The starting design is an antibody Fv, a heavy and a light variable domain, modelled against small ribosomal subunit protein bS18. Every structure here is computed, and each effect on binding comes from a calculation on the interface rather than from an experiment.

The target sequence is: MKNRRVPRKKTNPLLGVGYVDYKDTDLLRRFISDRGKIRSRRVTGVTVQQQRQLARAIKNAREMALLPYSSRAR

The starting design is: VH: QVQLVQSGAEVKKPGSSVKVSCKASGGTFRKRLYSWVRQAPGQGLEWMGGISPITGKTNYAQKFQGRVTITADESTSTAYMELSSLRSEDTAVYYCARGSIFHSSLEFWGQGTLVTVSS VL: DIVMTQSPDSLAVSLGERATINCKSSQSLSLFDGGNNWLAWYQQKPGQPPKLLIYWASKRASGVPDRFSGSGSGTDFTLTISSLQAEDVAVYYCQQAFTYPYTFGQGTKVEIK

Co-folded model of the target and the binder:
Amino acid sequence: MKNRRVPRKKTNPLLGVGYVDYKDTDLLRRFISDRGKIRSRRVTGVTVQQQRQLARAIKNAREMALLPYSSRAR
Amino acid sequence: QVQLVQSGAEVKKPGSSVKVSCKASGGTFRKRLYSWVRQAPGQGLEWMGGISPITGKTNYAQKFQGRVTITADESTSTAYMELSSLRSEDTAVYYCARGSIFHSSLEFWGQGTLVTVSS
Amino acid sequence: DIVMTQSPDSLAVSLGERATINCKSSQSLSLFDGGNNWLAWYQQKPGQPPKLLIYWASKRASGVPDRFSGSGSGTDFTLTISSLQAEDVAVYYCQQAFTYPYTFGQGTKVEIK
């Protein structure tokens, strides 16, 4: 497999999680890069619905000043 | 600038309880996680538990479950750790510590509170 | 509980030389490939509280000199002091912040040879 990544099974890190709470900032931080971007489903393996829940929860947490906005925050 | 100031040293008898305070200043108290870490003389660091003031949710290390109670008072920006049924091996310096908004690793530490348990 | 094991327990290094401390976790500290590694390093000098050096395995905390660097991923992590200074004599701890309880390694004492 020169220059091609071997596909591998990704374990969904939100398996069994029914609700993504914007106040659970420790959980939300797991899905945010060091640059503040929400990591893609390609990397995390969450479902489309879970990705939507994460995006909504992260947006809400940022509006409540519980998480930083997408920037070069240190 | 964030500062964590702890209550003073205490001498306790076995079987009693101690409650250590940690007053936070220079930042938003309710929007951060607070941890309690202890260190017995000559020993390493031991994470005891933590609290989220905004949710009131606590997490305790199993070793202390049932003996430790961590609380927060938003009106005074103060976190508390109470350890009951004290034994001589509970003699240690007790630290409070707080993570930053970005990474939650313990960036800010109190000065420590020595608790001595002796007959 | 995730067990954090440091090696060596103590280390003697000449001034200006490289010091290397290893930390191994009993399970991965990353939630998924490409995610952060939830590993921190602390420095503690006698009579002082611990000081955060490194978070996310490799990011230096504010005010930490460039001679301190962290590396590794998954279960194997390293703290490197590229040129040991006299003020670096301390005990160093790794800590996982991946899952409760947020356990520490046993510590590594660094001394001047």

Numbering runs sequentially along each chain rather than following an antibody scheme. Binder residues are marked heavy or light, and unmarked residues belong to the target.

The heavy chain lies against K23 and the largely nonpolar stretch from A65 to P68, while the backbone of heavy I101 hydrogen-bonds to R29. From CDR-L1, light L31 and light F32 cover a patch around R30 and F31, and light W38 rests against R29 and R30. CDR-L3 hydrogen-bonds to D26 and R30. Light D33 forms a salt bridge with R8, and light K59 another with D34. This is the initial working design, the best so far, from which each candidate is made and against which it is judged.

The first candidate is heavy S100G + heavy F102G + light G35L. Heavy S100 grazes R29, heavy F102 lies against P68, A73 and R74, and light G35 just reaches R39. It is predicted to bind far worse, and the model cannot place it reliably. Two glycines may loosen CDR-H3 while removing an aromatic surface, but the leucine could also be responsible.

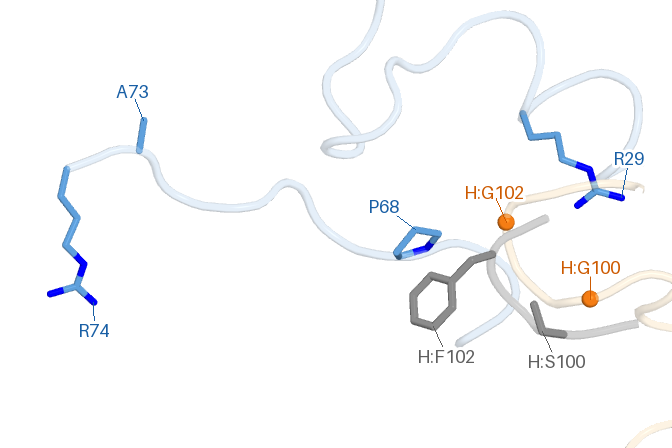
Heavy S100G and heavy F102G near R29, P68, A73 and R74, with old side chains in gray, new ones in orange and target residues in blue. The close-ups each come from a single predicted structure, whose polar contacts are dashed; the text goes by what most predictions agree on, which may be fewer bonds.

Light G35H changes only the glycine at the edge of R39. The predicted effect is negative, and the placement is again uncertain. Since both neighbouring residues hydrogen-bond to R39, this turn may need the small size or backbone freedom of glycine.

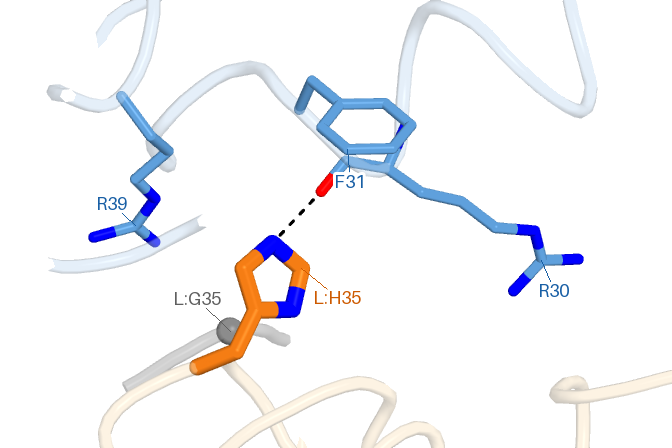
Light G35H beside R30, F31 and R39.

Next comes heavy F102L + heavy S104T + light L31A + light A97S. Heavy F102 covers P68, A73 and R74, and heavy S104 skims D26 and R29. Light L31 touches P13, R30 and F31, and the light A97 backbone bonds to R30. Predicted binding is essentially unchanged. The new leucine meets I32 and P68 and the threonine meets R29, whereas the alanine keeps only R30 and the serine has no lasting contact. Gains and losses may cancel, and the working design stays.

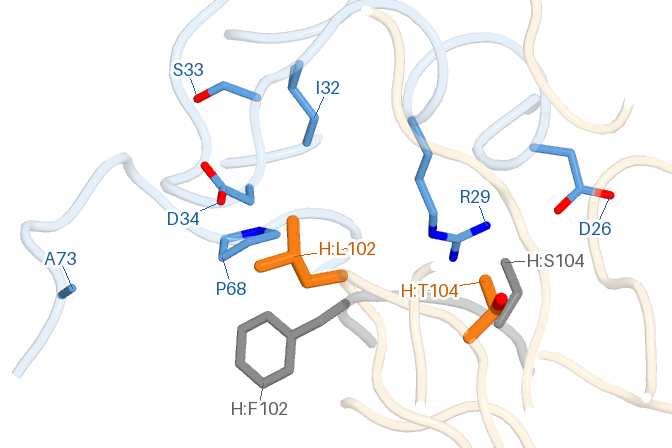
Heavy F102L and heavy S104T among D26, R29, I32 and P68.

In heavy R32L + light L31N + light G35T + light Y102G, heavy R32 has no stable contact to lose. Light L31 sits on P13, R30 and F31, light G35 borders R39, and light Y102 brushes D26 and R30. The predicted effect is strongly negative, with no dependable binding geometry. Replacing light G35 is already suspect, and a polar asparagine may fit the leucine's patch poorly.

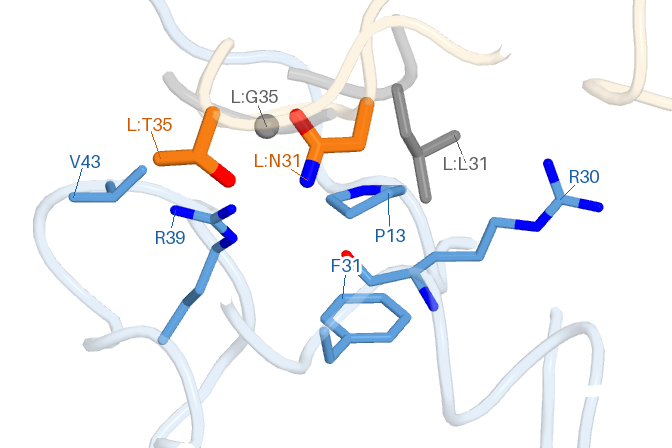
Light L31N and light G35T, laid onto the earlier pose near P13, R30, F31 and R39.

Light K59N replaces the lysine that pairs with D34. The predicted effect is neutral, and the mutation is not kept. Asparagine hardly reaches D34, so the salt bridge seems to contribute little, as is common when charges are well solvated.

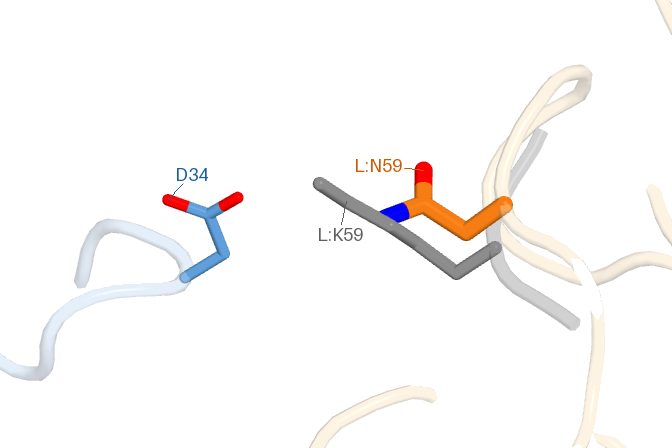
Light K59N opposite D34.

Heavy I54L + light F32S + light F98Y alters an isoleucine touching L66, a phenylalanine spanning R30, F31, R39, V43 and T44, and another whose backbone bonds to R30. This candidate is predicted to bind much worse and has no trustworthy pose. The other two mutations being conservative, loss of the light F32 ring is the likeliest cause, though it is not isolated.

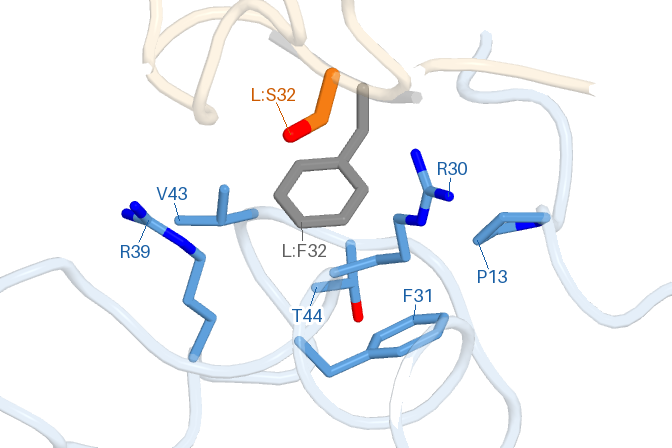
Light F32S, laid onto the earlier pose among R30, F31, R39, V43 and T44.

With heavy I54Q + heavy T55D + light K59Y, the contacts at stake are with L66, K23 and D34 respectively. The candidate is predicted to bind about as well and is set aside. Glutamine still reaches L66, aspartate finds no steady partner, and tyrosine lies against D34 and hydrogen-bonds to it. Again, a positive charge beside D34 appears optional.

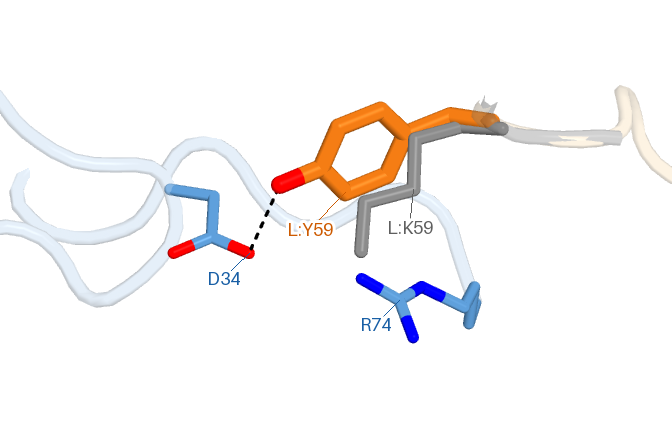
Light K59Y near D34 and R74, with the old binder laid onto the new pose.

Light D33S + light R60F + light F98L + light Y100F follows. Light D33 pairs with R8, light R60 has no regular contact, the light F98 backbone bonds to R30, and light Y100 bonds to D26. Predicted binding holds level, so nothing is carried forward. The R8 bridge and the tyrosine's bond to D26 disappear, suggesting that neither is essential. Leucine preserves the bond to R30, which needs only the backbone.

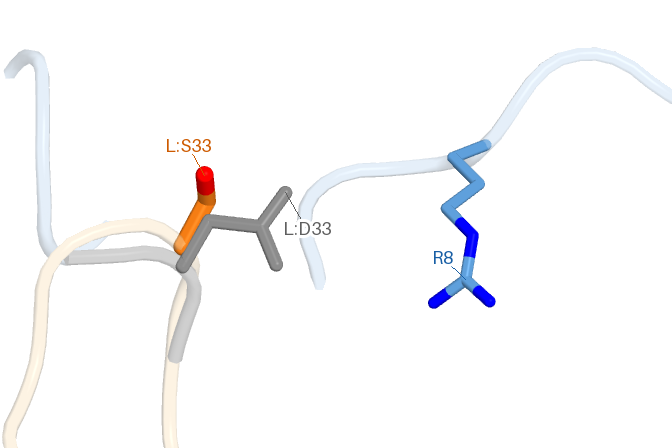
Light D33S opposite R8.

Light A97D puts an acid in place of the alanine whose backbone bonds to R30. It is predicted to bind far better and becomes the working design. The aspartate itself only skims R30, and the new contacts appear elsewhere: heavy R32 bonds to the A65 backbone, heavy L33 meets D26, and heavy I54 meets K23. Attraction to this arginine-rich target or a shift in seating may contribute, but local contacts do not explain the size of the gain.

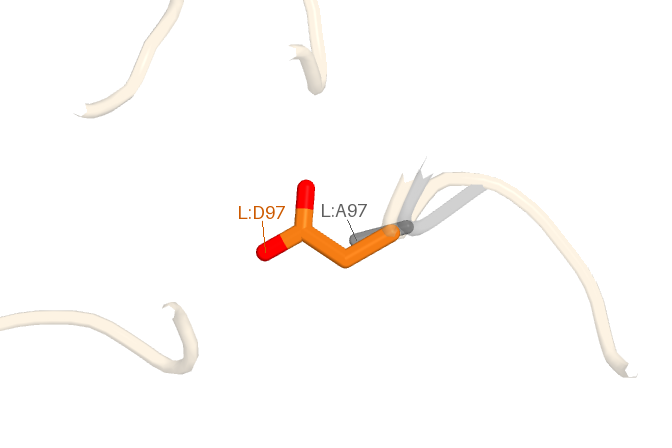
Light A97D, with no target residue close enough to be drawn.

On this background comes heavy K31L + light F98L + light Y102R. Heavy K31 now rests on A65 and L66, the light F98 backbone bonds to R30, and light Y102 bonds to D26. The predicted effect is positive, and all three mutations are kept. Both leucines retain the old contacts, and the arginine forms a salt bridge with D26, although it sits near the like charge of R30 and light Y100 loses its bond to D26. The bridge and a better match to nonpolar A65 and L66 could each help.

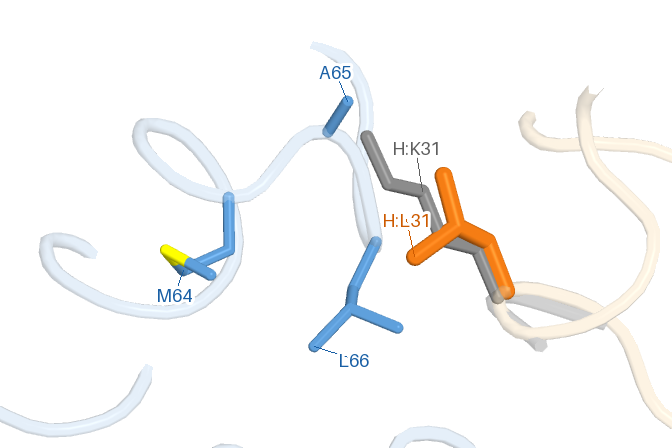
Heavy K31L beside M64, A65 and L66.

Heavy S100A + light L31Y + light F32D changes a serine whose backbone now bonds to R29, a leucine on P13 and R30, and the ring against F31, R39, V43 and T44. The predicted effect is sharply negative, and no reliable pose emerges. Despite the nearby arginines, aspartate is probably a poor substitute for a ring on this partly hydrophobic patch, and the tyrosine may add crowding.

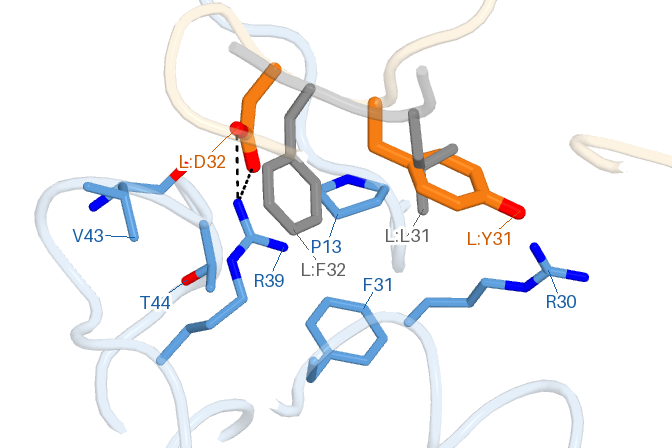
Light L31Y and light F32D among P13, R30, F31, R39, V43 and T44.

Heavy I101T acts on the residue that lies against L67 and P68 and bonds to R29 through its backbone. The candidate is predicted to bind worse. Threonine keeps that bond but loses both nonpolar contacts, and the bonds from heavy S100 to R29 and light N36 to R39 also lapse. The larger hydrophobic side chain appears to help seat the interface.

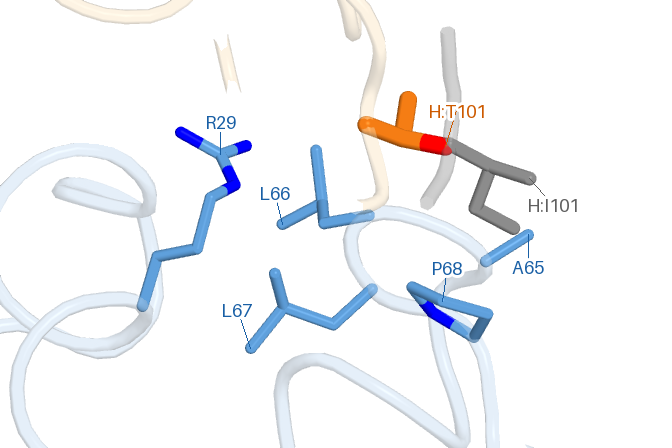
Heavy I101T near R29, L67 and P68.

In heavy T28I + heavy L33D + heavy S52K + heavy I54F, the threonine and serine have no persistent contacts, the leucine grazes T25 and D26, and the isoleucine touches K23 and L66. The combination is predicted to bind better and becomes the working design. Heavy K52 forms a salt bridge with D26, and heavy F54 extends the packing to M64. These plausibly outweigh the repulsion between heavy D33 and D26, while heavy I28 stays out of contact, but no single mutation can be credited.

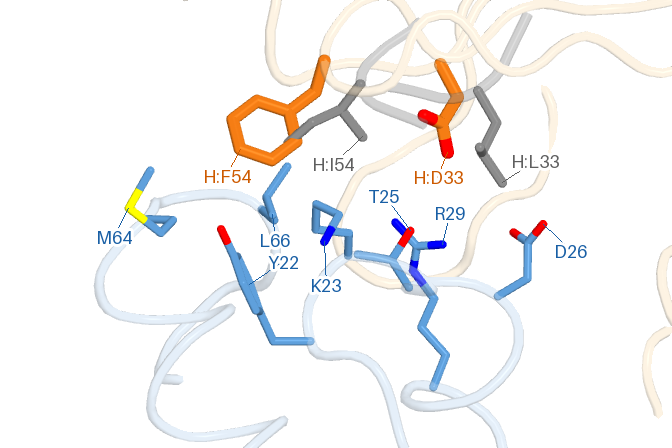
Heavy L33D and heavy I54F near K23, D26, M64 and L66.

Heavy D33E + heavy F102W + light W38F involves the acid near D26, the ring now on P68 and S71, and the tryptophan across R29 and R30. Here the predicted effect is negative. Glutamate remains close to D26, the new tryptophan meets R35 and P68 and gains a backbone bond to R29, and light F38 retains only R30. Reduced coverage of R29 may matter, as may the loss of a backbone bond from light D97 to R30.

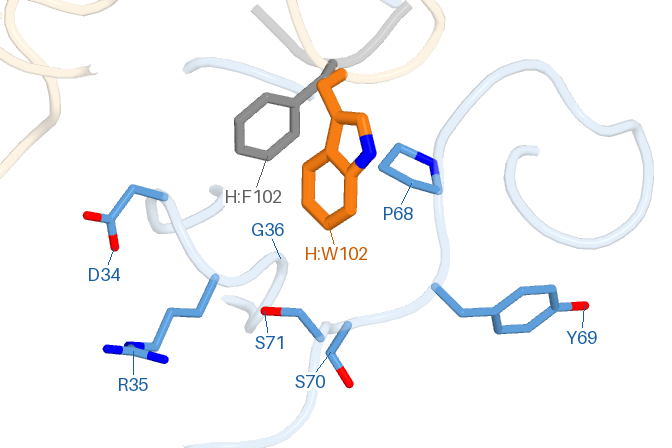
Heavy F102W near D34, R35, P68 and S71.

Heavy R32K exchanges the arginine bonded to the A65 backbone for another base. Predicted binding scarcely moves, and the arginine stays. Lysine makes no lasting contact, which suggests that this bond is a minor contributor.

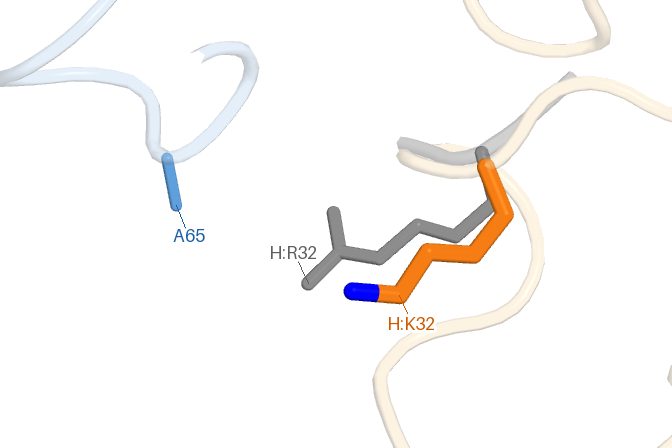
Heavy R32K beside A65.

Heavy K52G + heavy S100Y + light W38Q replaces the lysine bridging to D26, a serine at the fringe of R29, and the tryptophan over R29 and R30. It is predicted to bind far worse. Glycine makes no steady contact, tyrosine only skims R29, and glutamine hardly reaches R30. Losing a salt bridge and a broad aromatic face together probably accounts for the drop.

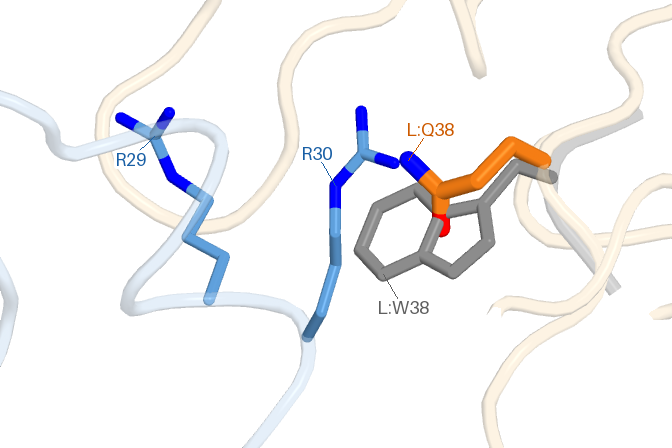
Light W38Q beside R29 and R30.

In heavy F54W + heavy S100R + light D97E, the original ring covers K23, M64 and L66, the serine grazes R29, and the aspartate's backbone bonds to R30. The predicted effect is negative. Tryptophan trades M64 for T25 and bonds to the K23 backbone, arginine only brushes R29, and glutamate keeps the bond to R30. Heavy F102 loses P68 and heavy S104 loses R29, so CDR-H3 may be disturbed, perhaps by an arginine placed beside another.

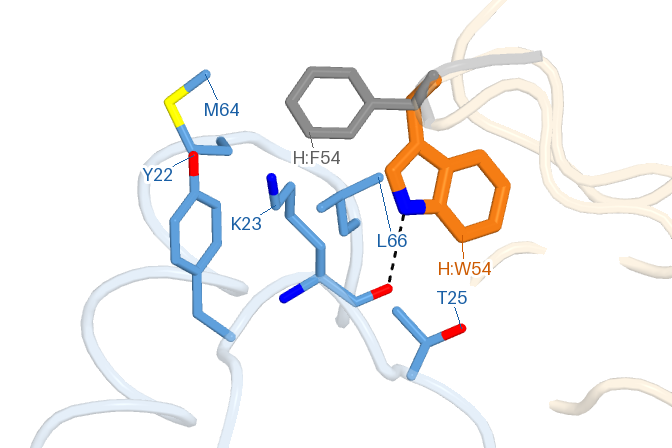
Heavy F54W among K23, T25, M64 and L66.

The best design overall therefore carries light A97D + light F98L + light Y102R with heavy T28I + heavy K31L + heavy L33D + heavy S52K + heavy I54F. It is predicted to bind far better than the start, with a confidently modelled interface.

Its sequence is: VH: QVQLVQSGAEVKKPGSSVKVSCKASGGIFRLRDYSWVRQAPGQGLEWMGGIKPFTGKTNYAQKFQGRVTITADESTSTAYMELSSLRSEDTAVYYCARGSIFHSSLEFWGQGTLVTVSS VL: DIVMTQSPDSLAVSLGERATINCKSSQSLSLFDGGNNWLAWYQQKPGQPPKLLIYWASKRASGVPDRFSGSGSGTDFTLTISSLQAEDVAVYYCQQDLTYPRTFGQGTKVEIK

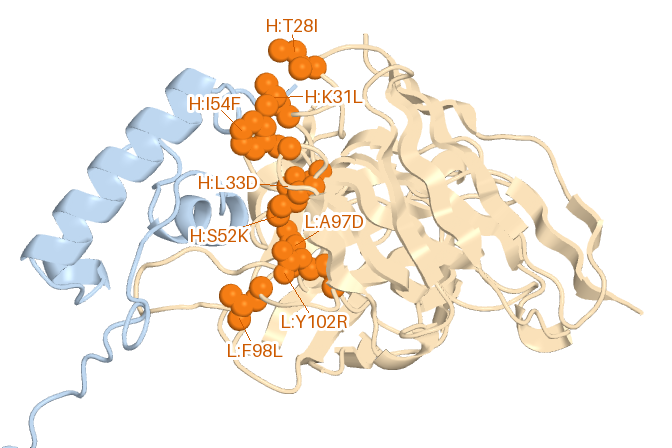
The final complex, with the target in pale blue, the binder in pale orange and side chains that differ from the start as orange spheres.

For this target, the predictions favor hydrophobic coverage on both sides of a charged centre. The surface from M64 to P68 suits heavy L31, heavy F54 and especially heavy I101, with phenylalanine or leucine at heavy 102. The patch around F31, V43 and T44 suits the ring of light F32, and R29 and R30 suit the broad face of light W38, although both were only changed alongside other residues. Aspartate at light 97 gives the clearest single gain, and the best design offers D26 positive partners at heavy 52 and light 102. The salt bridges to R8 and D34 and the bond to the A65 backbone look dispensable. The predictions argue against replacing the glycine at light 35, putting small polar side chains at light 32 or heavy 101, and shrinking light W38. Every candidate that altered heavy S100 also fared worse, always with other mutations present, so serine remains the cautious choice there.